# Minibinder substitutions against a putative Acaryochloridaceae thioesterase

Target, a putative thioesterase from Acaryochloridaceae: MPQFFMNASPQGSSPWFEYPVWVQPCHTDYAGVVWHGSYLEWMEAARIAAFRSVGLEYSALVQLGCDLPVIDLSLRYQKAIRMGNEVIVKTRISKLDKVRLFWDQDIFCINTEKPCVLGRVTLVPVNSENGRILRTPPQALQDAIHQLIS

Starting minibinder, 66 residues: GYLYKIKLKYKNMKESFDFVSKNIKLLKISMSFGILTAESDDERVEEVFPKLKKYGSPKLTIIPKN

Predicted structure:
């Protein structure tokens, strides 16, 4: 049985994929401060964009019967983000453990050295119809993960 | 002031995240194995906390800051 996820652990040196976001009014509260739900949407979009950058469209993954739900999530808020800010979501796969995909997703305002939000997300591949964990994920997913960690 | 620590055995991950994030100014939030933990220094937690019963089984710990 191929155990791709068990045998591949990027020792904290996976390259960052950068996903730009322009903060819009719909992302903010009435005072122009980004509400925290927007971060999850940006983080998901960033992961989807990272996969696309190595040739895996999310719709194609679903057509193969695979979905990638979040099973663990952690956000640490360092600094508020406001309407009009230009944002970069830096995204990388930080660890593979069996079939679990661990992601670091740090959110920066442009021209800042420190992240405004420290995000950590764990995904698992599941059968898209019944939600059961796929012990052997589709080859396309395995290939995309390999490209993202190299 | 106070540090508020919330522990919620949630029923639905997205609904619980959205409610907590929208109604509480958070320092951090973590969700794992059906458990949401969150920290805040915002006293509004005290009035929001009872509403968390709609989302699961919540617990609140209040710690004085020195």
């Amino acid at each position: 049985m191929p155990q791709f996820f068990m045998n591949a652990s990027p020792q904290g040196s996976s390259p960052w994929f950068e996903y730009p976001v322009w903060v819009q009014p719909c992302h903010t509260d009435y005072a122009g401060v980004v509400w925290h739900g927007s971060y999850l949407e940006w983080m998901e979009a960033a992961r989807i964009a990272a996969f696309r950058s190595v040739g895996l469209e999310y719709s194609a993954l679903v057509q193969l019967g695979c979905d990638l739900p979040v099973i663990d999530l952690s956000l640490r808020y360092q600094k508020a983000i406001r309407m009009g800010n230009e944002v970069i979501v830096k995204t990388r796969i930080s660890k593979l453990d069996k079939v679990r995909l661990f992601w670091d997703q740090d959110i920066f305002c442009i021209n800042t050295e420190k992240p405004c939000v420290l995000g950590r997300v764990t995904l698992v591949p599941v059968n898209s119809e019944n939600g059961r964990i796929l012990r052997t994920p589709p080859q396309a997913l395995q290939d995309a993960i390999h490209q993202l960690i190299s | 002031g106070y540090l508020y620590k919330i522990k919620l055995k949630y029923k639905n991950m997205k609904e619980s995240f959205d409610f907590v994030s929208k109604n509480i100014k958070l320092l951090k939030i973590s969700m794992s194995f059906g458990i949401l933990t969150a920290e805040s220094d915002d006293e509004r937690v005290e009035e929001v906390f009872p509403k968390l019963k709609k989302y699961g089984s919540p617990k609140l710990t209040i710690i004085p800051k020195n």

The site lay along a target strand running from Ile71 to Tyr77, together with His36 and Leu40 in helical structure and Trp35 and Val70 in loops. All structures and binding outcomes here were computed, and none was measured. Each round made substitutions in the current lead, the best binder up to that point, beginning with the starting design.

Round 1. The Met31Leu variant's predicted affinity for the target was about the same. This exchanged one hydrophobic side chain for another in the binder's second strand. Neither version could be placed reliably on the target, and the starting design remained the current lead.

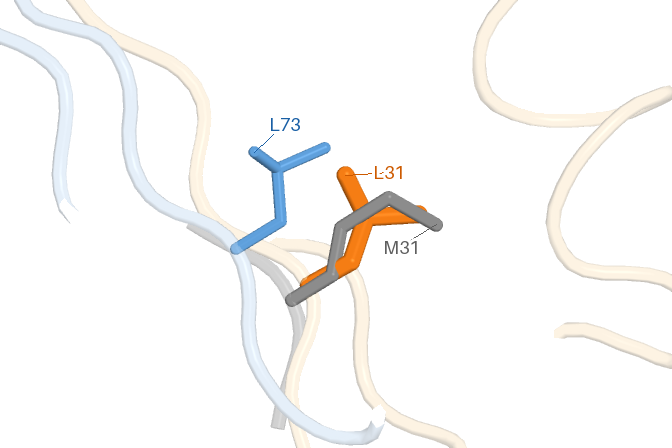
Met31Leu near target Leu73, with the old side chain in gray, the new one in orange and target residues in blue. Each close-up shows one of several predicted models, with close polar atoms joined by dashes; the text follows the consensus of the predictions, so the two can differ.

Round 2. Ser21Gln + Ile29Ser made predicted binding weaker and was dropped. It lengthened a polar side chain in the binder's first helix and removed a branched hydrophobic one from its second strand. With the binding geometry still uncertain, no contact could explain the loss.

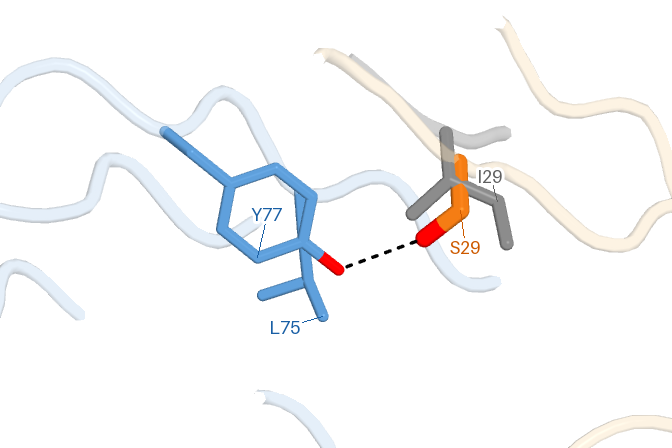
Ile29Ser near target Leu75 and Tyr77.

Round 3. The Asp18Ile + Lys22Val + Ser30Asn mutant looked like a step backward in the prediction. Two charged helix residues became hydrophobic, and a strand serine became a larger amide. The binder again had no dependable placement, leaving the cause unclear.

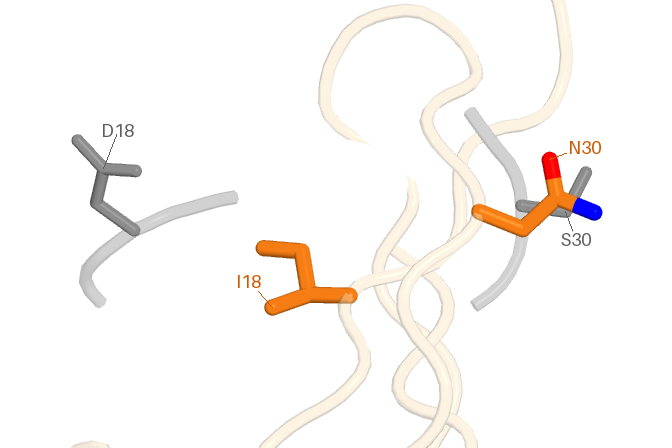
Ser30Asn and Asp18Ile, with the old binder laid onto the new pose and no target residue close enough to draw.

Round 4. As far as modelled binding went, Met31Gly was detrimental. There were no trustworthy contacts to compare, but glycine generally favors strands less than methionine or leucine does and may have loosened the binder's second strand.

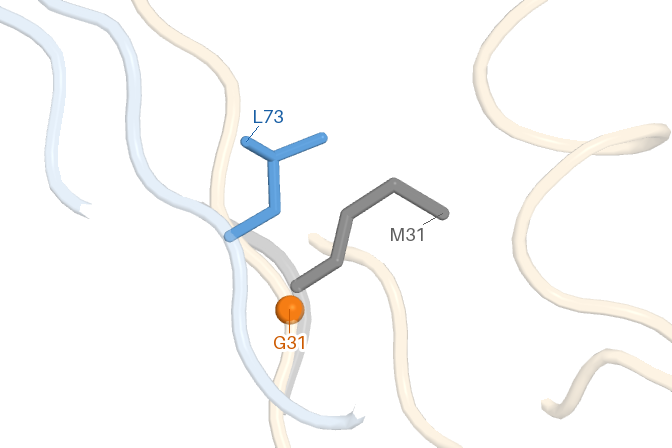
Met31Gly near target Leu73.

Round 5. The Met13Arg + Phe33Gly variant's predicted affinity increased, and it became the current lead. The binder now had a well-defined placement: Arg13, in its first helix, hydrogen-bonded to the backbone of target Val70, while loop residue Gly33 grazed target Asp72. Arginine's long reach and hydrogen-bond donors suit an exposed backbone carbonyl, and removing phenylalanine may have relieved crowding. This round could not separate the two effects.

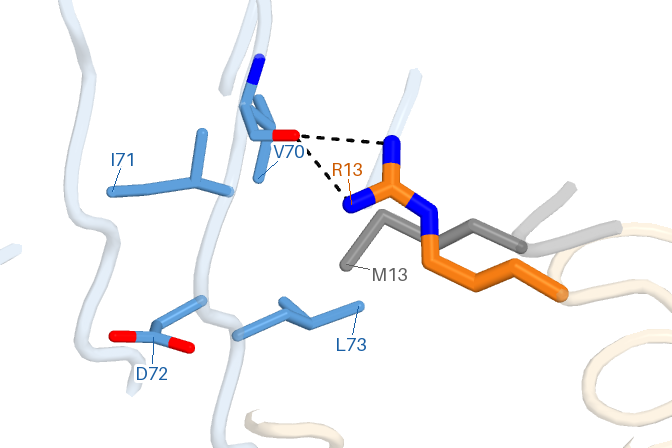
Met13Arg near target Val70, Ile71, Asp72 and Leu73.

Round 6. Phe17Arg made predicted binding much weaker. Phe17, in the binder's helix, had rested against target Leu40 and Leu75, and with arginine the placement became uncertain. A charged group was probably a poor match for these leucines.

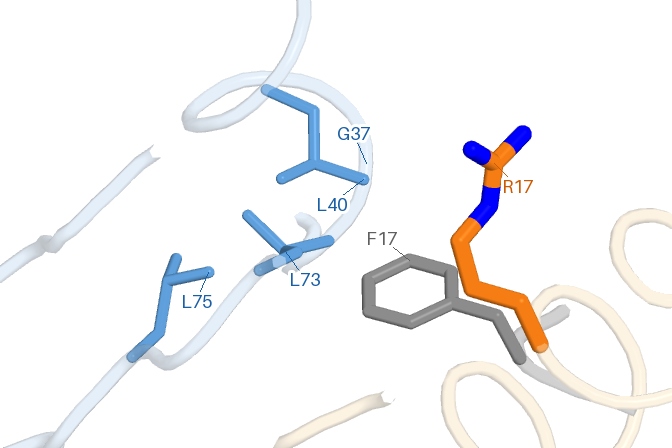
Phe17Arg near target Leu40, Leu73 and Leu75.

Round 7. The Met31Leu mutant looked like an improvement in the prediction and was carried forward. Leucine kept the backbone hydrogen bond to target Leu73 and added packing against that residue. The same substitution had been neutral in round 1, suggesting that it helped only once the binder's strand was seated.

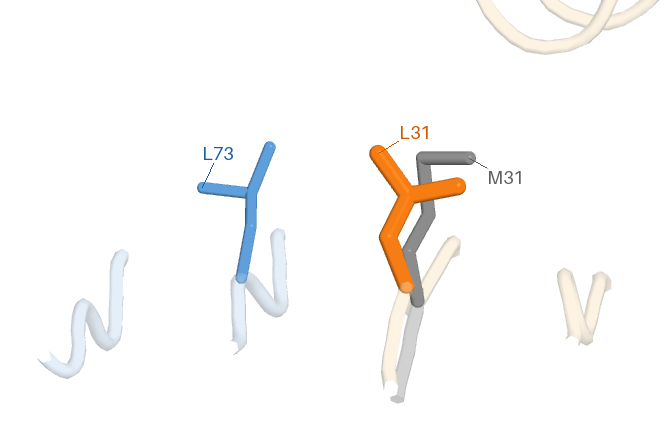
Met31Leu beside target Leu73.

Round 8. For computed binding, Ser32Pro was strongly detrimental. Binder Ser32 had hydrogen-bonded to target Asp72, whereas the variant could not be positioned reliably. Proline lacks both a hydroxyl and a backbone amide hydrogen, so it probably removed that bond and distorted the strand.

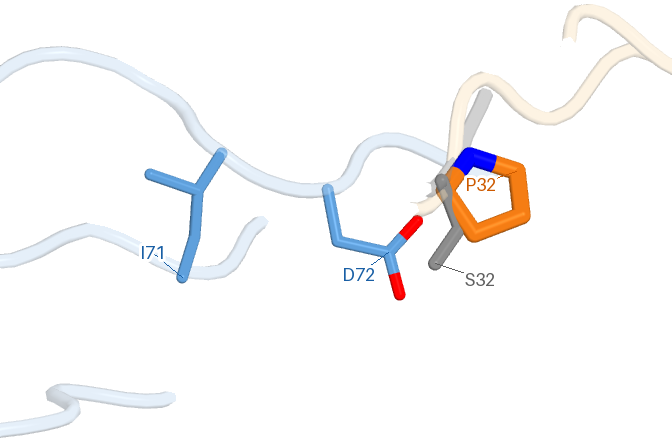
Ser32Pro near target Ile71 and Asp72.

Round 9. The Arg13Leu variant's predicted affinity decreased sharply. Leucine's side chain could not donate the hydrogen bond to the backbone of target Val70, and the complex became poorly defined. This single substitution supported a role for binder Arg13 in holding the helix in place.

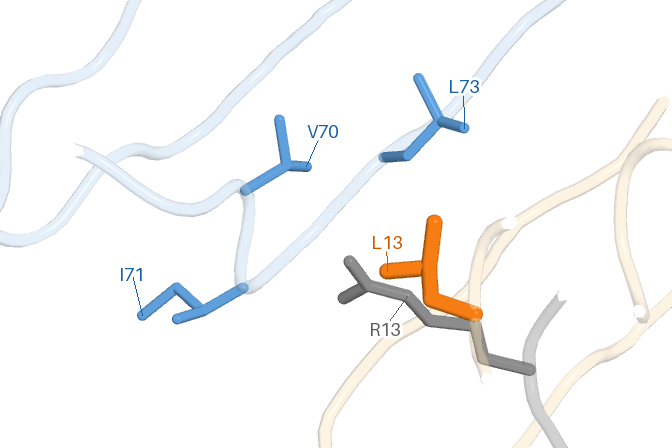
Arg13Leu near target Val70, Ile71 and Leu73.

Round 10. Phe17Trp + Asp18Tyr made modelled binding far weaker. In the current lead, Phe17 lay against target His36, Leu40 and Leu75, but tryptophan retained only Leu40. Binder position 18 exchanged a glancing contact with target His36 for packing against Trp35. The larger ring at position 17 may have fitted poorly, although neither substitution was tested alone.

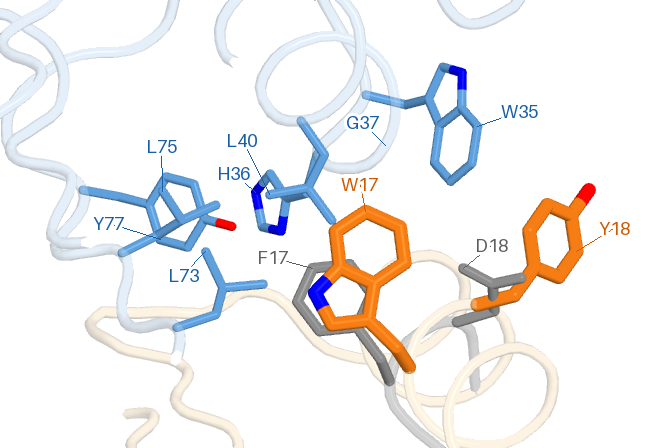
Phe17Trp + Asp18Tyr near target Trp35, His36, Leu40 and Leu75.

Round 11. The Arg13Met + Phe17Arg + Ser30Met mutant looked like a step backward in the model. Binder Met13 lost the hydrogen bond to target Val70 and only brushed Val70, Ile71 and Leu73. Arg17 contacted target Leu40 and Leu73 but gave up His36 and Leu75, while Met30 stayed against target Ser74. The helix substitutions seemed the likelier causes, given rounds 6 and 9.

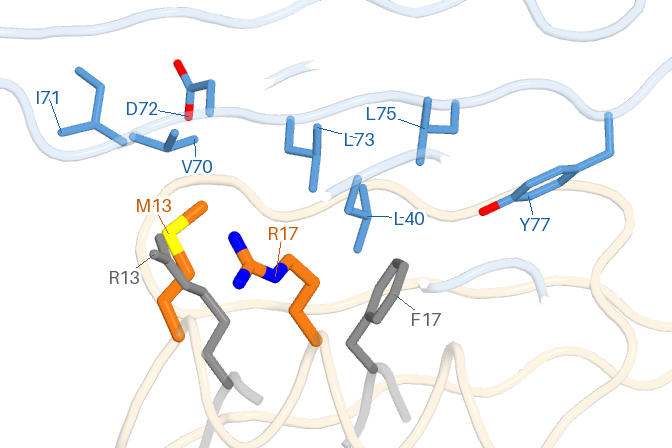
Phe17Arg and Arg13Met near target Leu40, Val70, Leu73 and Leu75.

Round 12. As far as predicted binding went, Phe17Tyr + Lys22Thr + Lys28Tyr was beneficial, and it became the current lead. Binder Tyr17 kept the ring's packing and added a hydrogen bond to the backbone of target His36. Lys22 had leaned on target Trp35, whereas Thr22 only skimmed His36. On the binder's strand, Lys28 had placed a positive charge near target Arg76; Tyr28 instead lay against Ser74 and Arg76. Binder Ser32 also gained packing against target Asp72. Relief of charge repulsion was a plausible contributor, but was not isolated.

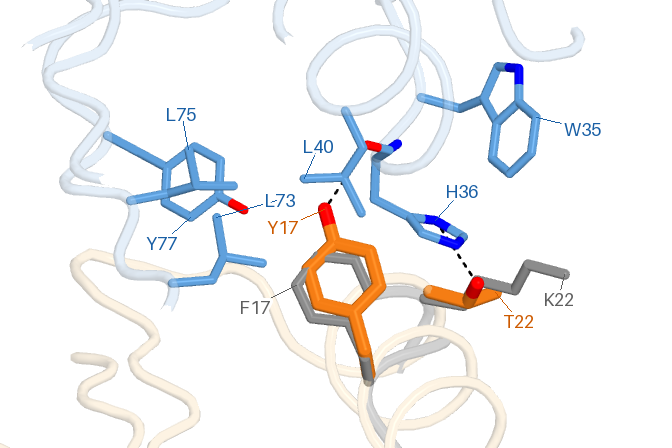
Phe17Tyr and Lys22Thr near target Trp35, His36, Leu40 and Leu75.

Round 13. The Tyr17Phe variant's computed affinity increased, making it the current lead. The ring still met target His36, Leu40 and Leu75, although its hydrogen bond disappeared, as did binder Ser32's packing against target Asp72. The bond may not have repaid the cost of burying a hydroxyl. This reversal suggested that the previous gain came from Thr22, Tyr28 or both, and both were retained.

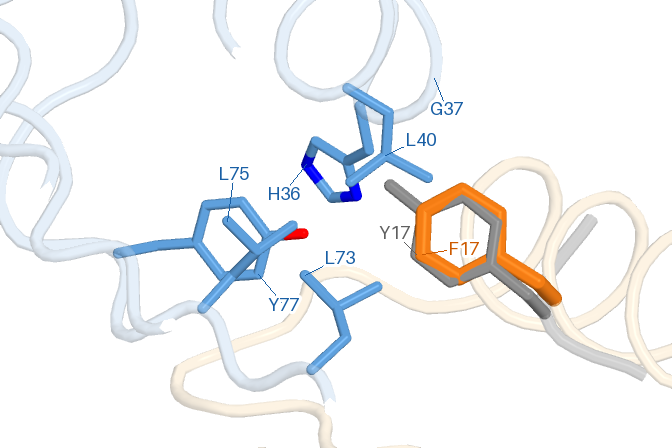
Tyr17Phe near target His36, Leu40 and Leu75.

Round 14. Leu26Ile made predicted binding much weaker. Either side chain in this binder loop contacted target Tyr77, and binder Ser30 even gained a hydrogen bond to the backbone of target Leu73. The contacts did not explain so large a loss.

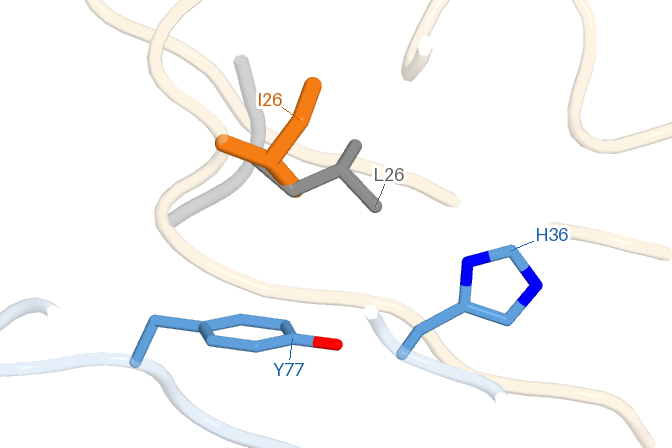
Leu26Ile near target His36 and Tyr77.

Round 15. The Ile29Leu mutant looked like a setback in the prediction. The backbone hydrogen bond to target Leu75 survived, but packing against Leu75 and Tyr77 vanished, and binder Phe17 lost contact with target His36. Isoleucine, which branches nearer the backbone, probably fitted this strand position better.

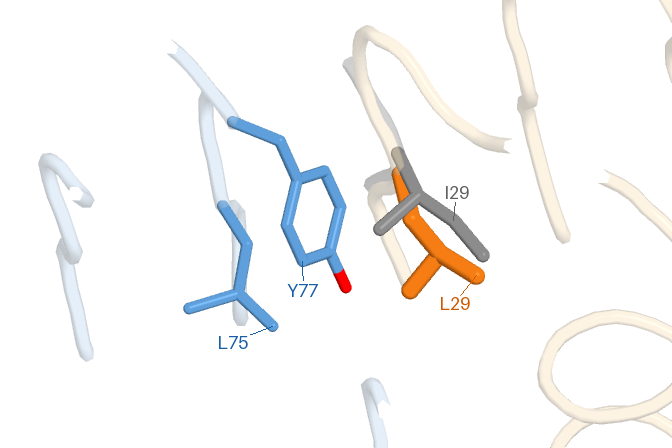
Ile29Leu near target Leu75 and Tyr77.

Round 16. For modelled binding, Ser30Thr was detrimental. Contact with target Ser74 persisted, and binder Tyr28 gained contact with target Leu75. However, binder Phe17 no longer met target His36, and Glu39, in the binder's third strand, lost its salt bridge to target Arg76. The added methyl group may have shifted the interface.

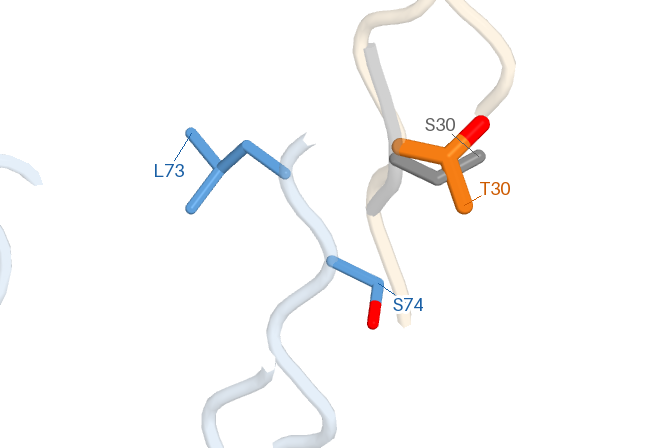
Ser30Thr near target Leu73 and Ser74.

Round 17. The Leu27Tyr + Tyr28Gln variant's predicted affinity decreased greatly. Binder position 27 traded its backbone pairing with target Tyr77 for packing, while position 28 traded packing against target Ser74 and Arg76 for hydrogen bonds with Arg76 and Tyr77. Binder Phe17 and Ser21 stopped packing against target His36, and binder Leu26 left Tyr77. New contacts, including a salt bridge from binder Lys25 to target Asp29, apparently did not compensate for the disturbed pairing and packing.

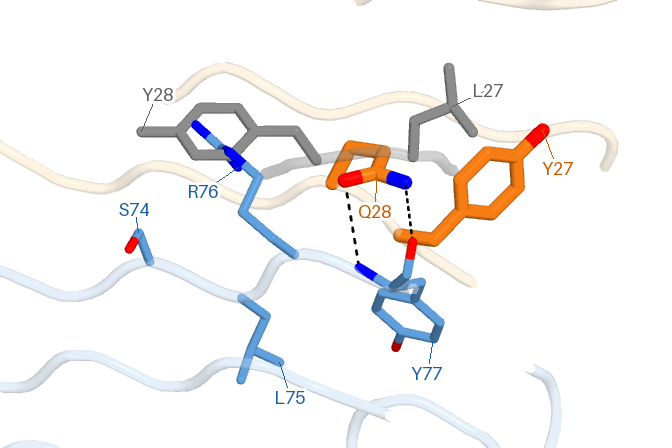
Leu27Tyr + Tyr28Gln near target Ser74, Leu75, Arg76 and Tyr77.

Round 18. Leu31Met + Gly33Asn made computed binding weaker. Binder position 31 kept its backbone bond to target Leu73, and position 33 still only grazed target Asp72, so the contacts offered no explanation. The result agreed with round 7's preference for leucine, though asparagine may also have contributed.

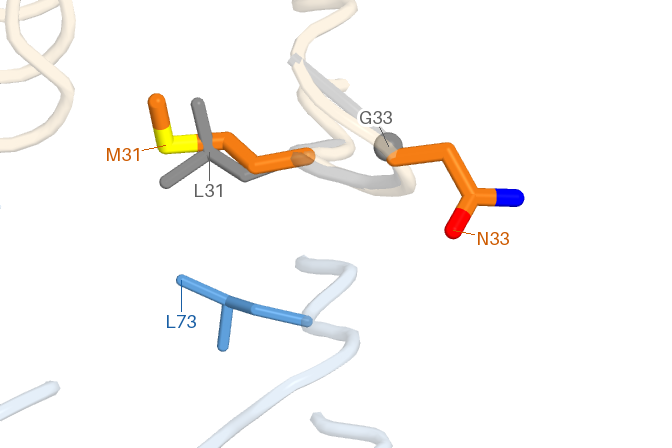
Leu31Met + Gly33Asn near target Leu73.

The best design came from round 13 and was predicted to bind far better than the start. It carried Met13Arg + Lys22Thr + Lys28Tyr + Met31Leu + Phe33Gly.

Final sequence: GYLYKIKLKYKNRKESFDFVSTNIKLLYISLSGGILTAESDDERVEEVFPKLKKYGSPKLTIIPKN

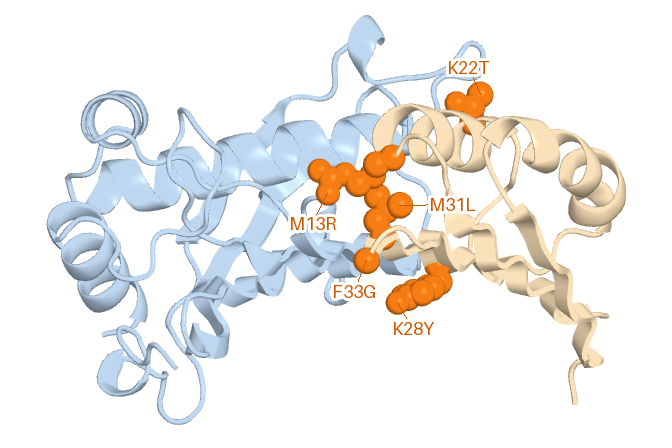
The final complex, with the target in pale blue, the binder in pale orange and side chains that differ from the start as orange spheres.

The predictions favored a binder strand paired with the target's strand, with backbone hydrogen bonds from binder Leu27, Ile29 and Leu31 to target Tyr77, Leu75 and Leu73, respectively. Side-chain shape mattered along this stretch: leucine was preferred at binder positions 26 and 31, isoleucine at 29, and a small serine at 30. Binder Ser32 supplied a hydrogen bond to target Asp72, with glycine following it. Around target Arg76, the best design offered an uncharged aromatic ring from Tyr28 and an opposite charge from Glu39.

From the binder's helix, the predictions favored arginine at 13 to reach the backbone of target Val70, and phenylalanine at 17 to cover target His36, Leu40 and Leu75, with binder Ser21 also meeting His36. They argued against charge or an added hydroxyl at binder position 17, a hydrophobic replacement at 13, proline at 32, and altered branching at 26, 29 or 30. Less certainly, because these were tested only in combination, they disfavored tryptophan at 17, lysine at 28 and larger residues at 33.